# Side-chain swaps in an antibody against a DUF2147 domain-containing protein

The target, a DUF2147 domain-containing protein: MKISLLRSSVAIAGLLAFTVTASAASPFGTWKRPDGSTAKVSDCGGKMCGVVTSGKKSGFKMFKGIPKTGANTWAGDMWHPKMGSWMTFNGTVKLSGNQLSVKGCAIGKSMCDSETWTR

The starting antibody Fv, with VH and VL each numbered sequentially: VH: EVQLVQSGAEVKKPGASVKVSCKASGYDFSISIIHWVRQAPGQGLEWIGGISLHFDETIYRRKFQGRVTMTADTSTSTVYMELSSLRSEDTAVYYCARGRHYRFDYWGQGTLVTVSS VL: DVQVTQSPSSLSASVGDRVTITCRSSQSLKNFIGVNALSWYLHKPGKAPQLLIYEASVRASGVPDRFSGSGSGTDFTLTISSLQPEDFATYYCMQVLKPPFTFGQGTKVEIK

Predicted starting complex, target first:
Amino acid sequence: MKISLLRSSVAIAGLLAFTVTASAASPFGTWKRPDGSTAKVSDCGGKMCGVVTSGKKSGFKMFKGIPKTGANTWAGDMWHPKMGSWMTFNGTVKLSGNQLSVKGCAIGKSMCDSETWTR
Amino acid sequence: EVQLVQSGAEVKKPGASVKVSCKASGYDFSISIIHWVRQAPGQGLEWIGGISLHFDETIYRRKFQGRVTMTADTSTSTVYMELSSLRSEDTAVYYCARGRHYRFDYWGQGTLVTVSS
Amino acid sequence: DVQVTQSPSSLSASVGDRVTITCRSSQSLKNFIGVNALSWYLHKPGKAPQLLIYEASVRASGVPDRFSGSGSGTDFTLTISSLQPEDFATYYCMQVLKPPFTFGQGTKVEIK
Repeated sequence: MKISLLRSSVAIAGLLAFTVTASAASPFGTWKRPDGSTAKVSDCGGKMCGVVTSGKKSGFKMFKGIPKTGANTWAGDMWHPKMGSWMTFNGTVKLSGNQLSVKGCAIGKSMCDSETWTR
Repeated sequence: EVQLVQSGAEVKKPGASVKVSCKASGYDFSISIIHWVRQAPGQGLEWIGGISLHFDETIYRRKFQGRVTMTADTSTSTVYMELSSLRSEDTAVYYCARGRHYRFDYWGQGTLVTVSS
Repeated sequence: DVQVTQSPSSLSASVGDRVTITCRSSQSLKNFIGVNALSWYLHKPGKAPQLLIYEASVRASGVPDRFSGSGSGTDFTLTISSLQPEDFATYYCMQVLKPPFTFGQGTKVEIK
């Protein structure tokens, strides 16, 4: 089910005055990743948890209990399916309307991988 | 501050088992990744295996498969490594270390295990 | 499995000397975003290993700037620009790309 993922890039930019009043929107719920898979973002003890819910990597727990670090920003340890279970990277999640920016960088290097999740 | 505190030295006979503890503090234990490394006298560092709390998984170096078990107790924030069927070659200092962001950033103080008849 | 090999196995040096240790990996240590998954450790008898360098070239917090790491892919170098009395120890590289994680054989740096 490919529901409205293309709408966020066009419609939201033109209606910032009205969408600002909706900036209290929850990050929690189901999001579509760039590869077409889905992820569920949930409140876990006042922090943020994220798990892939479809595709080849379904069930992969990308982060568990990352704390809020600012307005609509969470940061902490993340896992990536291509890294496996045995090392983490430092990741940042930022909510902006119907987009969730999920970004991880090597500490001490400018090498980053990021995804924009939509709903 | 992050600390890993290990249990004290052990003396064992060949064929016995040893269980070394590693108590973690100063960070979120529920997402902890703890690795075990040893150094036998006159030898280099050797990775034994690891436990991931987040994924509830263990992995062991092939030479230890079948003799080593790693477990955790979340209520005490403690990881255990149990090595069975001990041989004199298992005499070593055993370290726990936290795996994070492509490095072992914090280490326990080490536990000397001596295996002698 | 990934093997890493250090050289030399030992060296003698004086305080103030420049020391260079190499580490070679049997396969590239670059991960999927290009990070070199190699770290360097200092180890003294009776003490825990101490992280010096991670991601091949990044100094760990509190490590003096006389320690530097370089290299990419399969060939890596630890350099101590001016050896100090506290630097006489054994140095290890370790690949952290994928299990089994493996250490080099170690390089013992001794007082000349």

All structures and binding outcomes here are computed predictions, and none comes from an experiment.

1. What happens when two hydrophobic residues in CDR-H1 and CDR-H2 turn polar, through VH Ile31→Thr + VH Phe55→Lys? Predicted affinity decreases. Ile31 rests against target Lys64, Asp77 and Trp79, of which threonine keeps only Lys64. Phe55 lies against target Phe60, Lys61, Trp79 and Ser85, of which lysine keeps only Ser85. Both swaps give up Trp79, so either could be responsible. The parent sequence, meaning the best design so far, remains the starting one.

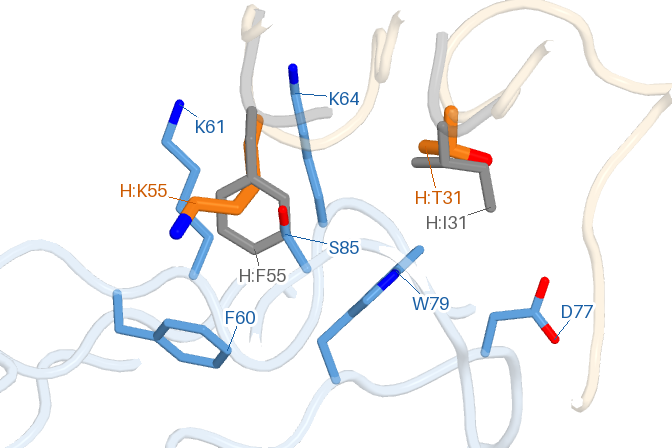
VH Ile31→Thr + VH Phe55→Lys, with old side chains in gray, new ones in orange, and target Phe60, Lys61, Lys64, Asp77, Trp79 and Ser85 in blue. The close-ups each come from a single predicted structure, whose polar contacts are dashed; only those that persist from model to model count as bonds in the text.

2. How does one ring compare with another in CDR-H2, with VH His54→Phe? The variant is a poorer predicted binder. Phenylalanine still meets target Lys61, Lys64 and Trp79, but the hydrogen bonds that His54 makes to Lys61 through its side chain and backbone disappear. A ring without polar atoms apparently does only part of the job.

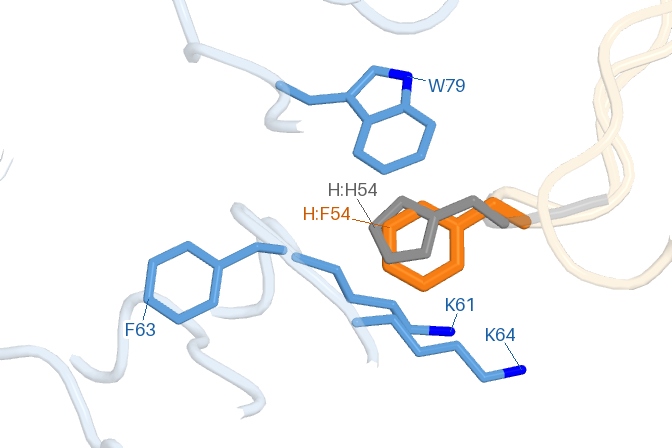
VH His54→Phe beside target Lys61, Phe63, Lys64 and Trp79.

3. What do larger side chains in CDR-H2 and CDR-L3 bring, as in VH Ser52→Glu + VL Val96→Tyr? Together they are predicted to impair binding. Each position keeps its target partner, Trp86 and Met87 respectively. Some contacts form elsewhere, but VH Ile31 loses target Lys64 and Trp79, and VH Ile33 loses Met87. The added bulk may shift the fit, though neither swap can be singled out.

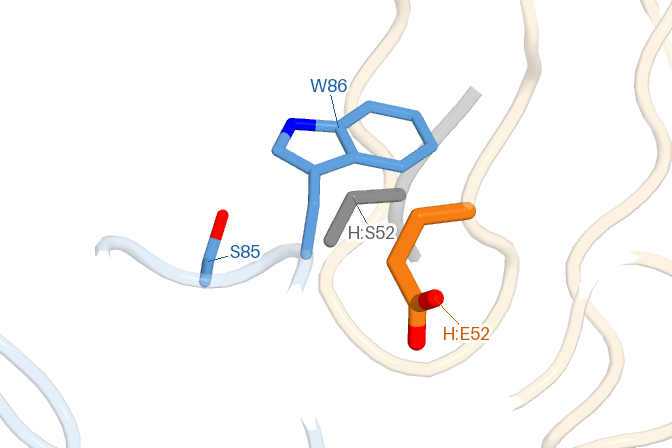
VH Ser52→Glu near target Ser85 and Trp86.

4. And if a hydrophobic ring becomes a hydrophobic branched chain, with VH Phe55→Ile? Predicted affinity falls. Isoleucine reaches target Ser85 but not Phe60, Lys61 or Trp79. Nearby hydrogen bonds also go, from the VH His54 backbone to target Lys61 and from VH Glu57 to Ser85. This suggests that the reach and flat face of the ring matter beyond its oiliness.

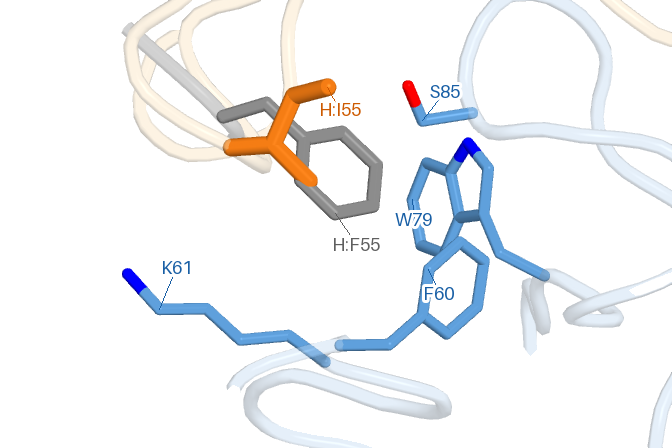
VH Phe55→Ile with target Phe60, Lys61, Trp79 and Ser85.

5. What does an extra methyl group do in CDR-H1, through VH Ser30→Thr? Predicted binding stays about the same. Both residues only graze target Lys64, so this conservative swap probably has little to act on. The parent sequence keeps serine.

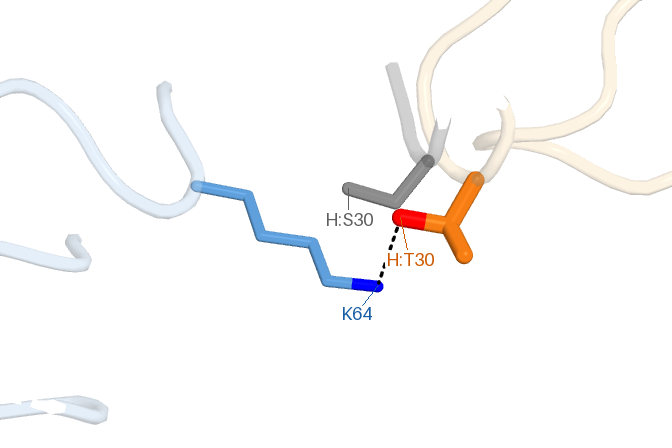
VH Ser30→Thr next to target Lys64.

6. What comes of trimming a CDR-L1 side chain, with VL Val35→Ala? There is no real change in predicted affinity. Valine sits against target Ala106, whereas alanine merely brushes Ala106 and Met111. Meanwhile VL Glu55 settles against target Ile107, which may offset the small loss. Valine stays.

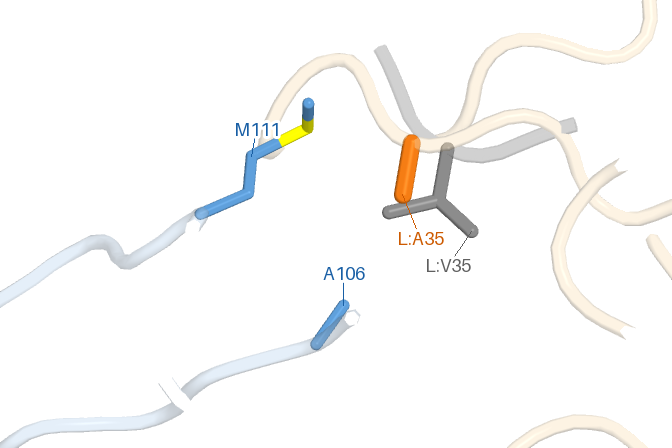
VL Val35→Ala alongside target Ala106 and Met111.

7. How does the design respond to a ring in CDR-L2, with VL Val58→His? It is about as good a predicted binder as the parent sequence. Histidine leans on target Ile107, which valine hardly reaches. A closer contact need not bring a net gain, perhaps because a polar ring gives up some water to lie against a hydrocarbon. The swap is not carried forward.

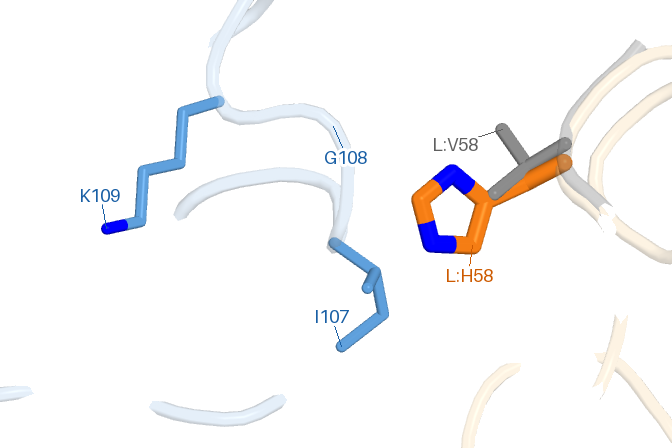
VL Val58→His by target Ile107, Gly108 and Lys109.

8. What about proline in CDR-H2, as VH Phe55→Pro? Predicted affinity decreases sharply. The modelling yields no reliable arrangement of the complex, so there are no new contacts to compare. Proline lacks the aromatic ring that meets target Phe60 and Trp79, and it also restricts the backbone, and either could contribute.

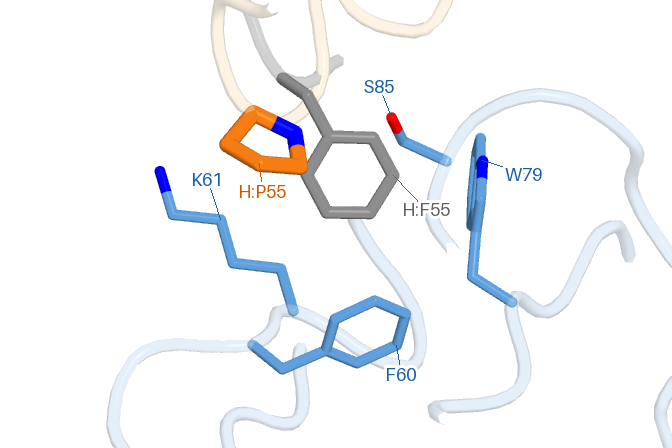
The site of VH Phe55→Pro, with target Phe60, Lys61, Trp79 and Ser85.

9. What follows when an amide in CDR-L1 becomes a hydrocarbon, with VL Asn31→Leu? The swap is predicted to improve binding. Asparagine has no consistent partner on the target, while leucine nestles against target Met83, a plausible match of nonpolar side chains. VH His101 also gains hydrogen bonds to target Thr88 and Asn90, so some of the benefit may be indirect. VL Leu31 enters the parent sequence.

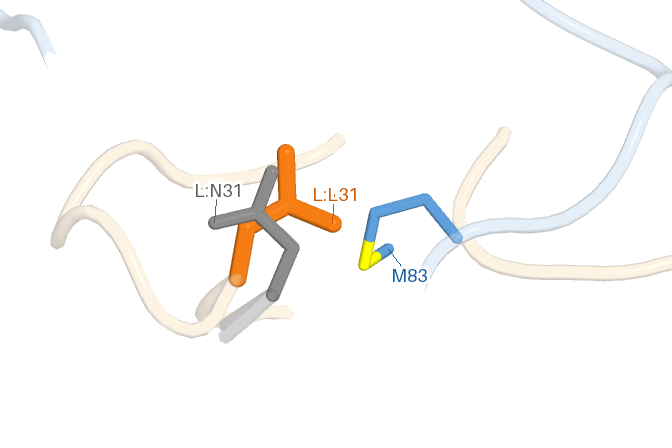
VL Asn31→Leu beside target Met83.

10. How does CDR-H2 take the pair VH Phe55→Leu + VH Thr58→Pro? The result is a far poorer predicted binder. Leucine holds on to target Ser85 alone, losing Phe60, Lys61 and Trp79, while position 58 skims target Trp86 before and after. The VH His54 backbone loses its hydrogen bond to Lys61, and VH Glu57 lets go of Ser85 and Trp86. The pattern resembles step 4, but the share due to proline cannot be separated.

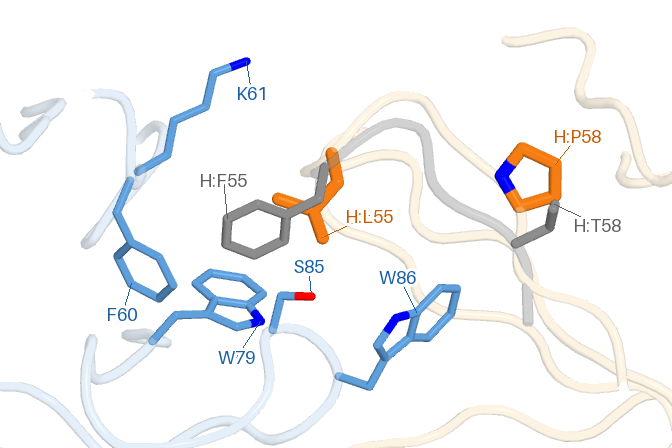
VH Phe55→Leu + VH Thr58→Pro among target Phe60, Lys61, Trp79, Ser85 and Trp86.

11. What is the effect of a small polar residue in CDR-L3, with VL Val96→Asn? Predicted affinity increases. Valine presses against target Met87, whereas asparagine makes only glancing contact. VH Ile33, Glu57 and Phe104 also lose their packing against target Trp79, Trp86 and Met87, respectively. These contacts do not explain the gain. The parent sequence now carries VL Asn96 as well as Leu31.

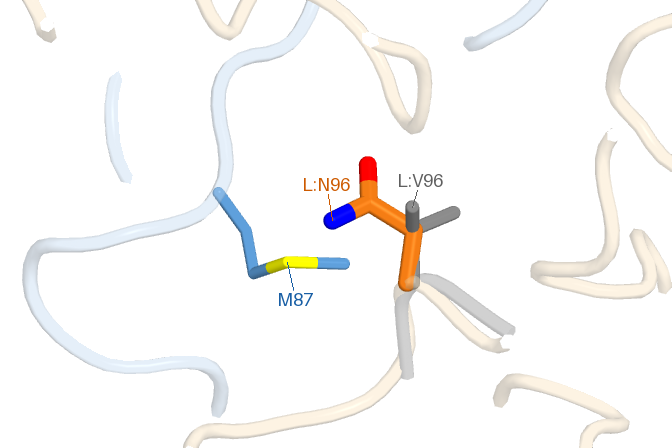
VL Val96→Asn next to target Met87.

12. Where does an amide in place of a CDR-H3 ring lead, with VH His101→Asn? It is predicted to impair binding severely. Histidine lies along target Thr88, Phe89 and Asn90 and hydrogen-bonds to Thr88 and Asn90. Asparagine touches only Thr88 and makes none of those bonds. Although an amide can donate and accept hydrogen bonds, it seems too small to cover this stretch as the ring does.

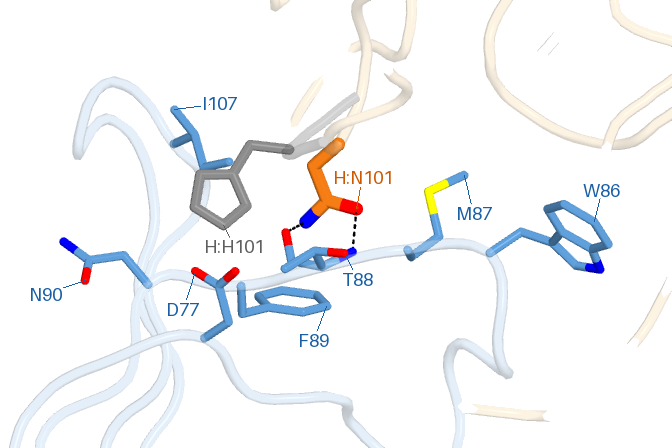
VH His101→Asn with target Asp77, Thr88, Phe89, Asn90 and Ile107.

13. How does a small hydroxyl side chain fare in CDR-H2, with VH His54→Ser? This design is a poorer predicted binder than the parent sequence. Serine keeps contact with target Trp79, and its backbone still bonds to Lys61. Gone are the side-chain hydrogen bond to the Lys61 backbone and the packing against target Lys61 and Lys64, probably because serine is too short.

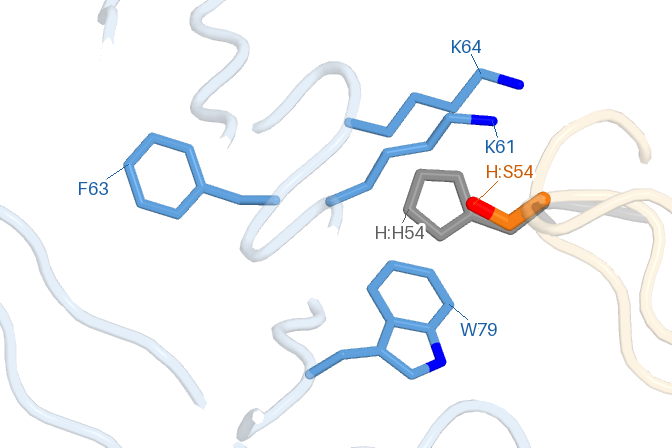
VH His54→Ser near target Lys61, Phe63, Lys64 and Trp79.

14. What if its neighbour becomes long, polar and uncharged, through VH Phe55→Gln? A large decrease in predicted affinity follows. Glutamine retains target Phe60, Lys61 and Ser85 and even hydrogen-bonds to the Lys61 backbone, but it misses Trp79. Hydrogen bonding also thins between VH His54 and Lys61, and between VH His101 and target Thr88. Every replacement of Phe55 with a usable structure loses Trp79, which points to that aromatic pairing as important.

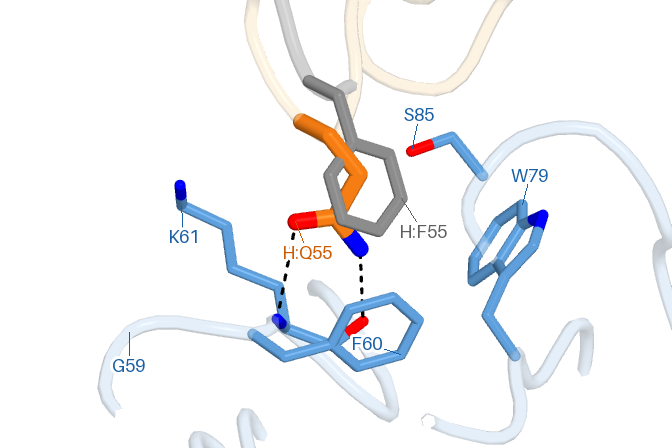
VH Phe55→Gln amid target Gly59, Phe60, Lys61, Trp79 and Ser85.

15. What happens when CDR-H3 sheds bulk and CDR-L1 adds it, with VH Tyr102→Asn + VL Ala37→Leu? The pair makes a better predicted binder. Tyrosine contacts target Met87, Phe89 and Ala106, while asparagine only skims Met87 and Thr88. Leu37 reaches Met87, where alanine had no lasting target contact. VL Leu31 joins it there, and VH His101 gains a hydrogen bond and packing with target Asp77. Leucines may suit the flexible methionine better than tyrosine does, but the credit belongs to the pair, and both swaps pass into the parent sequence.

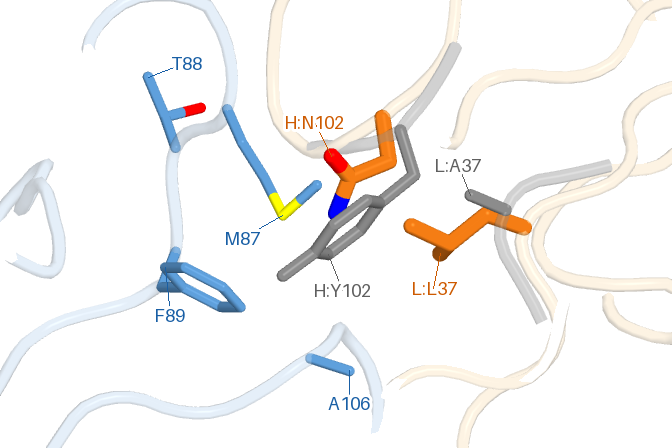
VH Tyr102→Asn + VL Ala37→Leu around target Met87, Thr88, Phe89 and Ala106.

16. How does a ring bearing a hydroxyl behave in CDR-H2, with VH His54→Tyr? Predicted affinity goes down. Tyrosine preserves the packing against target Lys61, Lys64 and Trp79 and adds Phe63, but its side chain bonds to the backbone of Phe63 instead of Lys61. Phenylalanine, serine and tyrosine all lack the side-chain bond to the Lys61 backbone, making it a likely reason that histidine is preferred.

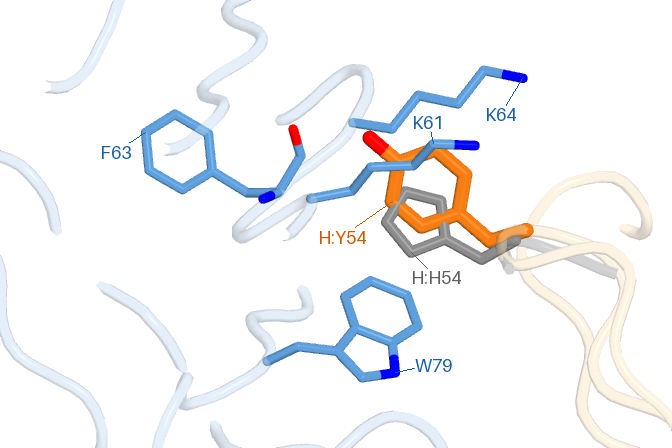
VH His54→Tyr alongside target Lys61, Phe63, Lys64 and Trp79.

17. What does the CDR-H3 combination VH Gly99→Ala + VH His101→Asn do? It is predicted to impair binding, and the parent sequence stands. Position 99 has no stable target contact in either form. Asn101 hydrogen-bonds to target Asn90 and, through its backbone, to Thr88, and it still touches Ile107. However, it loses the side-chain bonds to target Asp77 and Thr88 and most of histidine's packing. The drop is milder than in step 12, but the parent sequence differs too, so Ala99 cannot be credited.

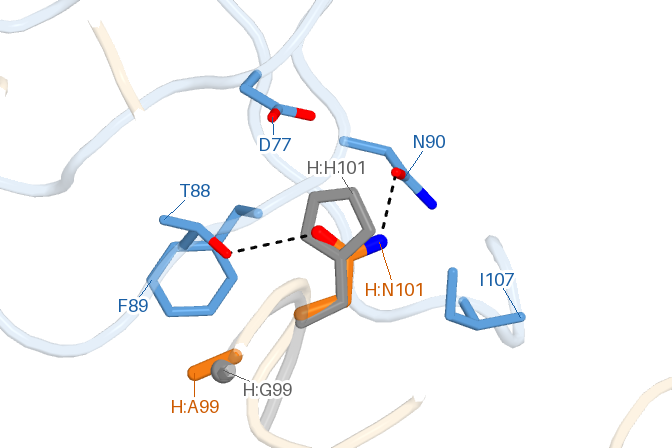
VH Gly99→Ala + VH His101→Asn with target Asp77, Thr88, Phe89, Asn90 and Ile107.

The best design overall carries VH Tyr102→Asn + VL Asn31→Leu + VL Ala37→Leu + VL Val96→Asn. It is a far better predicted binder than the starting antibody, and its interface is modelled with confidence.

Its sequence: VH: EVQLVQSGAEVKKPGASVKVSCKASGYDFSISIIHWVRQAPGQGLEWIGGISLHFDETIYRRKFQGRVTMTADTSTSTVYMELSSLRSEDTAVYYCARGRHNRFDYWGQGTLVTVSS VL: DVQVTQSPSSLSASVGDRVTITCRSSQSLKLFIGVNLLSWYLHKPGKAPQLLIYEASVRASGVPDRFSGSGSGTDFTLTISSLQPEDFATYYCMQNLKPPFTFGQGTKVEIK

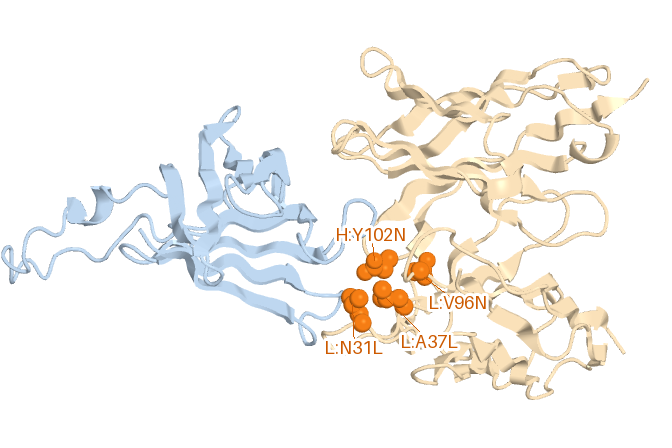
The whole final complex, with the target in pale blue, the binder in pale orange and the side chains that differ from the start as orange spheres.

What, then, does this target want from a binder? In VH, the predictions favor keeping particular rings. Phe55 supplies an aromatic face for target Phe60 and Trp79. His54 combines packing with a side-chain hydrogen bond to the backbone of target Lys61. His101 spans target Asp77, Thr88, Phe89, Asn90 and Ile107, bonding to the polar ones. Around these, VH Arg100 forms a salt bridge with Asp77, and VH Ile33, His35, Ser52 and Ile59 join VL Pro99 around target Trp86, though no step isolates their contributions.

In VL, the predictions favor nonpolar side chains facing target Met83 and Met87: leucine at 31, and leucine at 37 together with the smaller VH Asn102. They also prefer asparagine to valine at VL 96, for reasons the contacts leave open. The swaps tried at VH 30, VL 35 and VL 58 make little difference.

The predictions argue against replacing VH His54, Phe55 or His101, even with residues of seemingly similar chemistry. At VH 54 and 55, a new hydrogen bond does not make up for the interactions given away, so a swap is best judged by what it removes as well as by what it adds.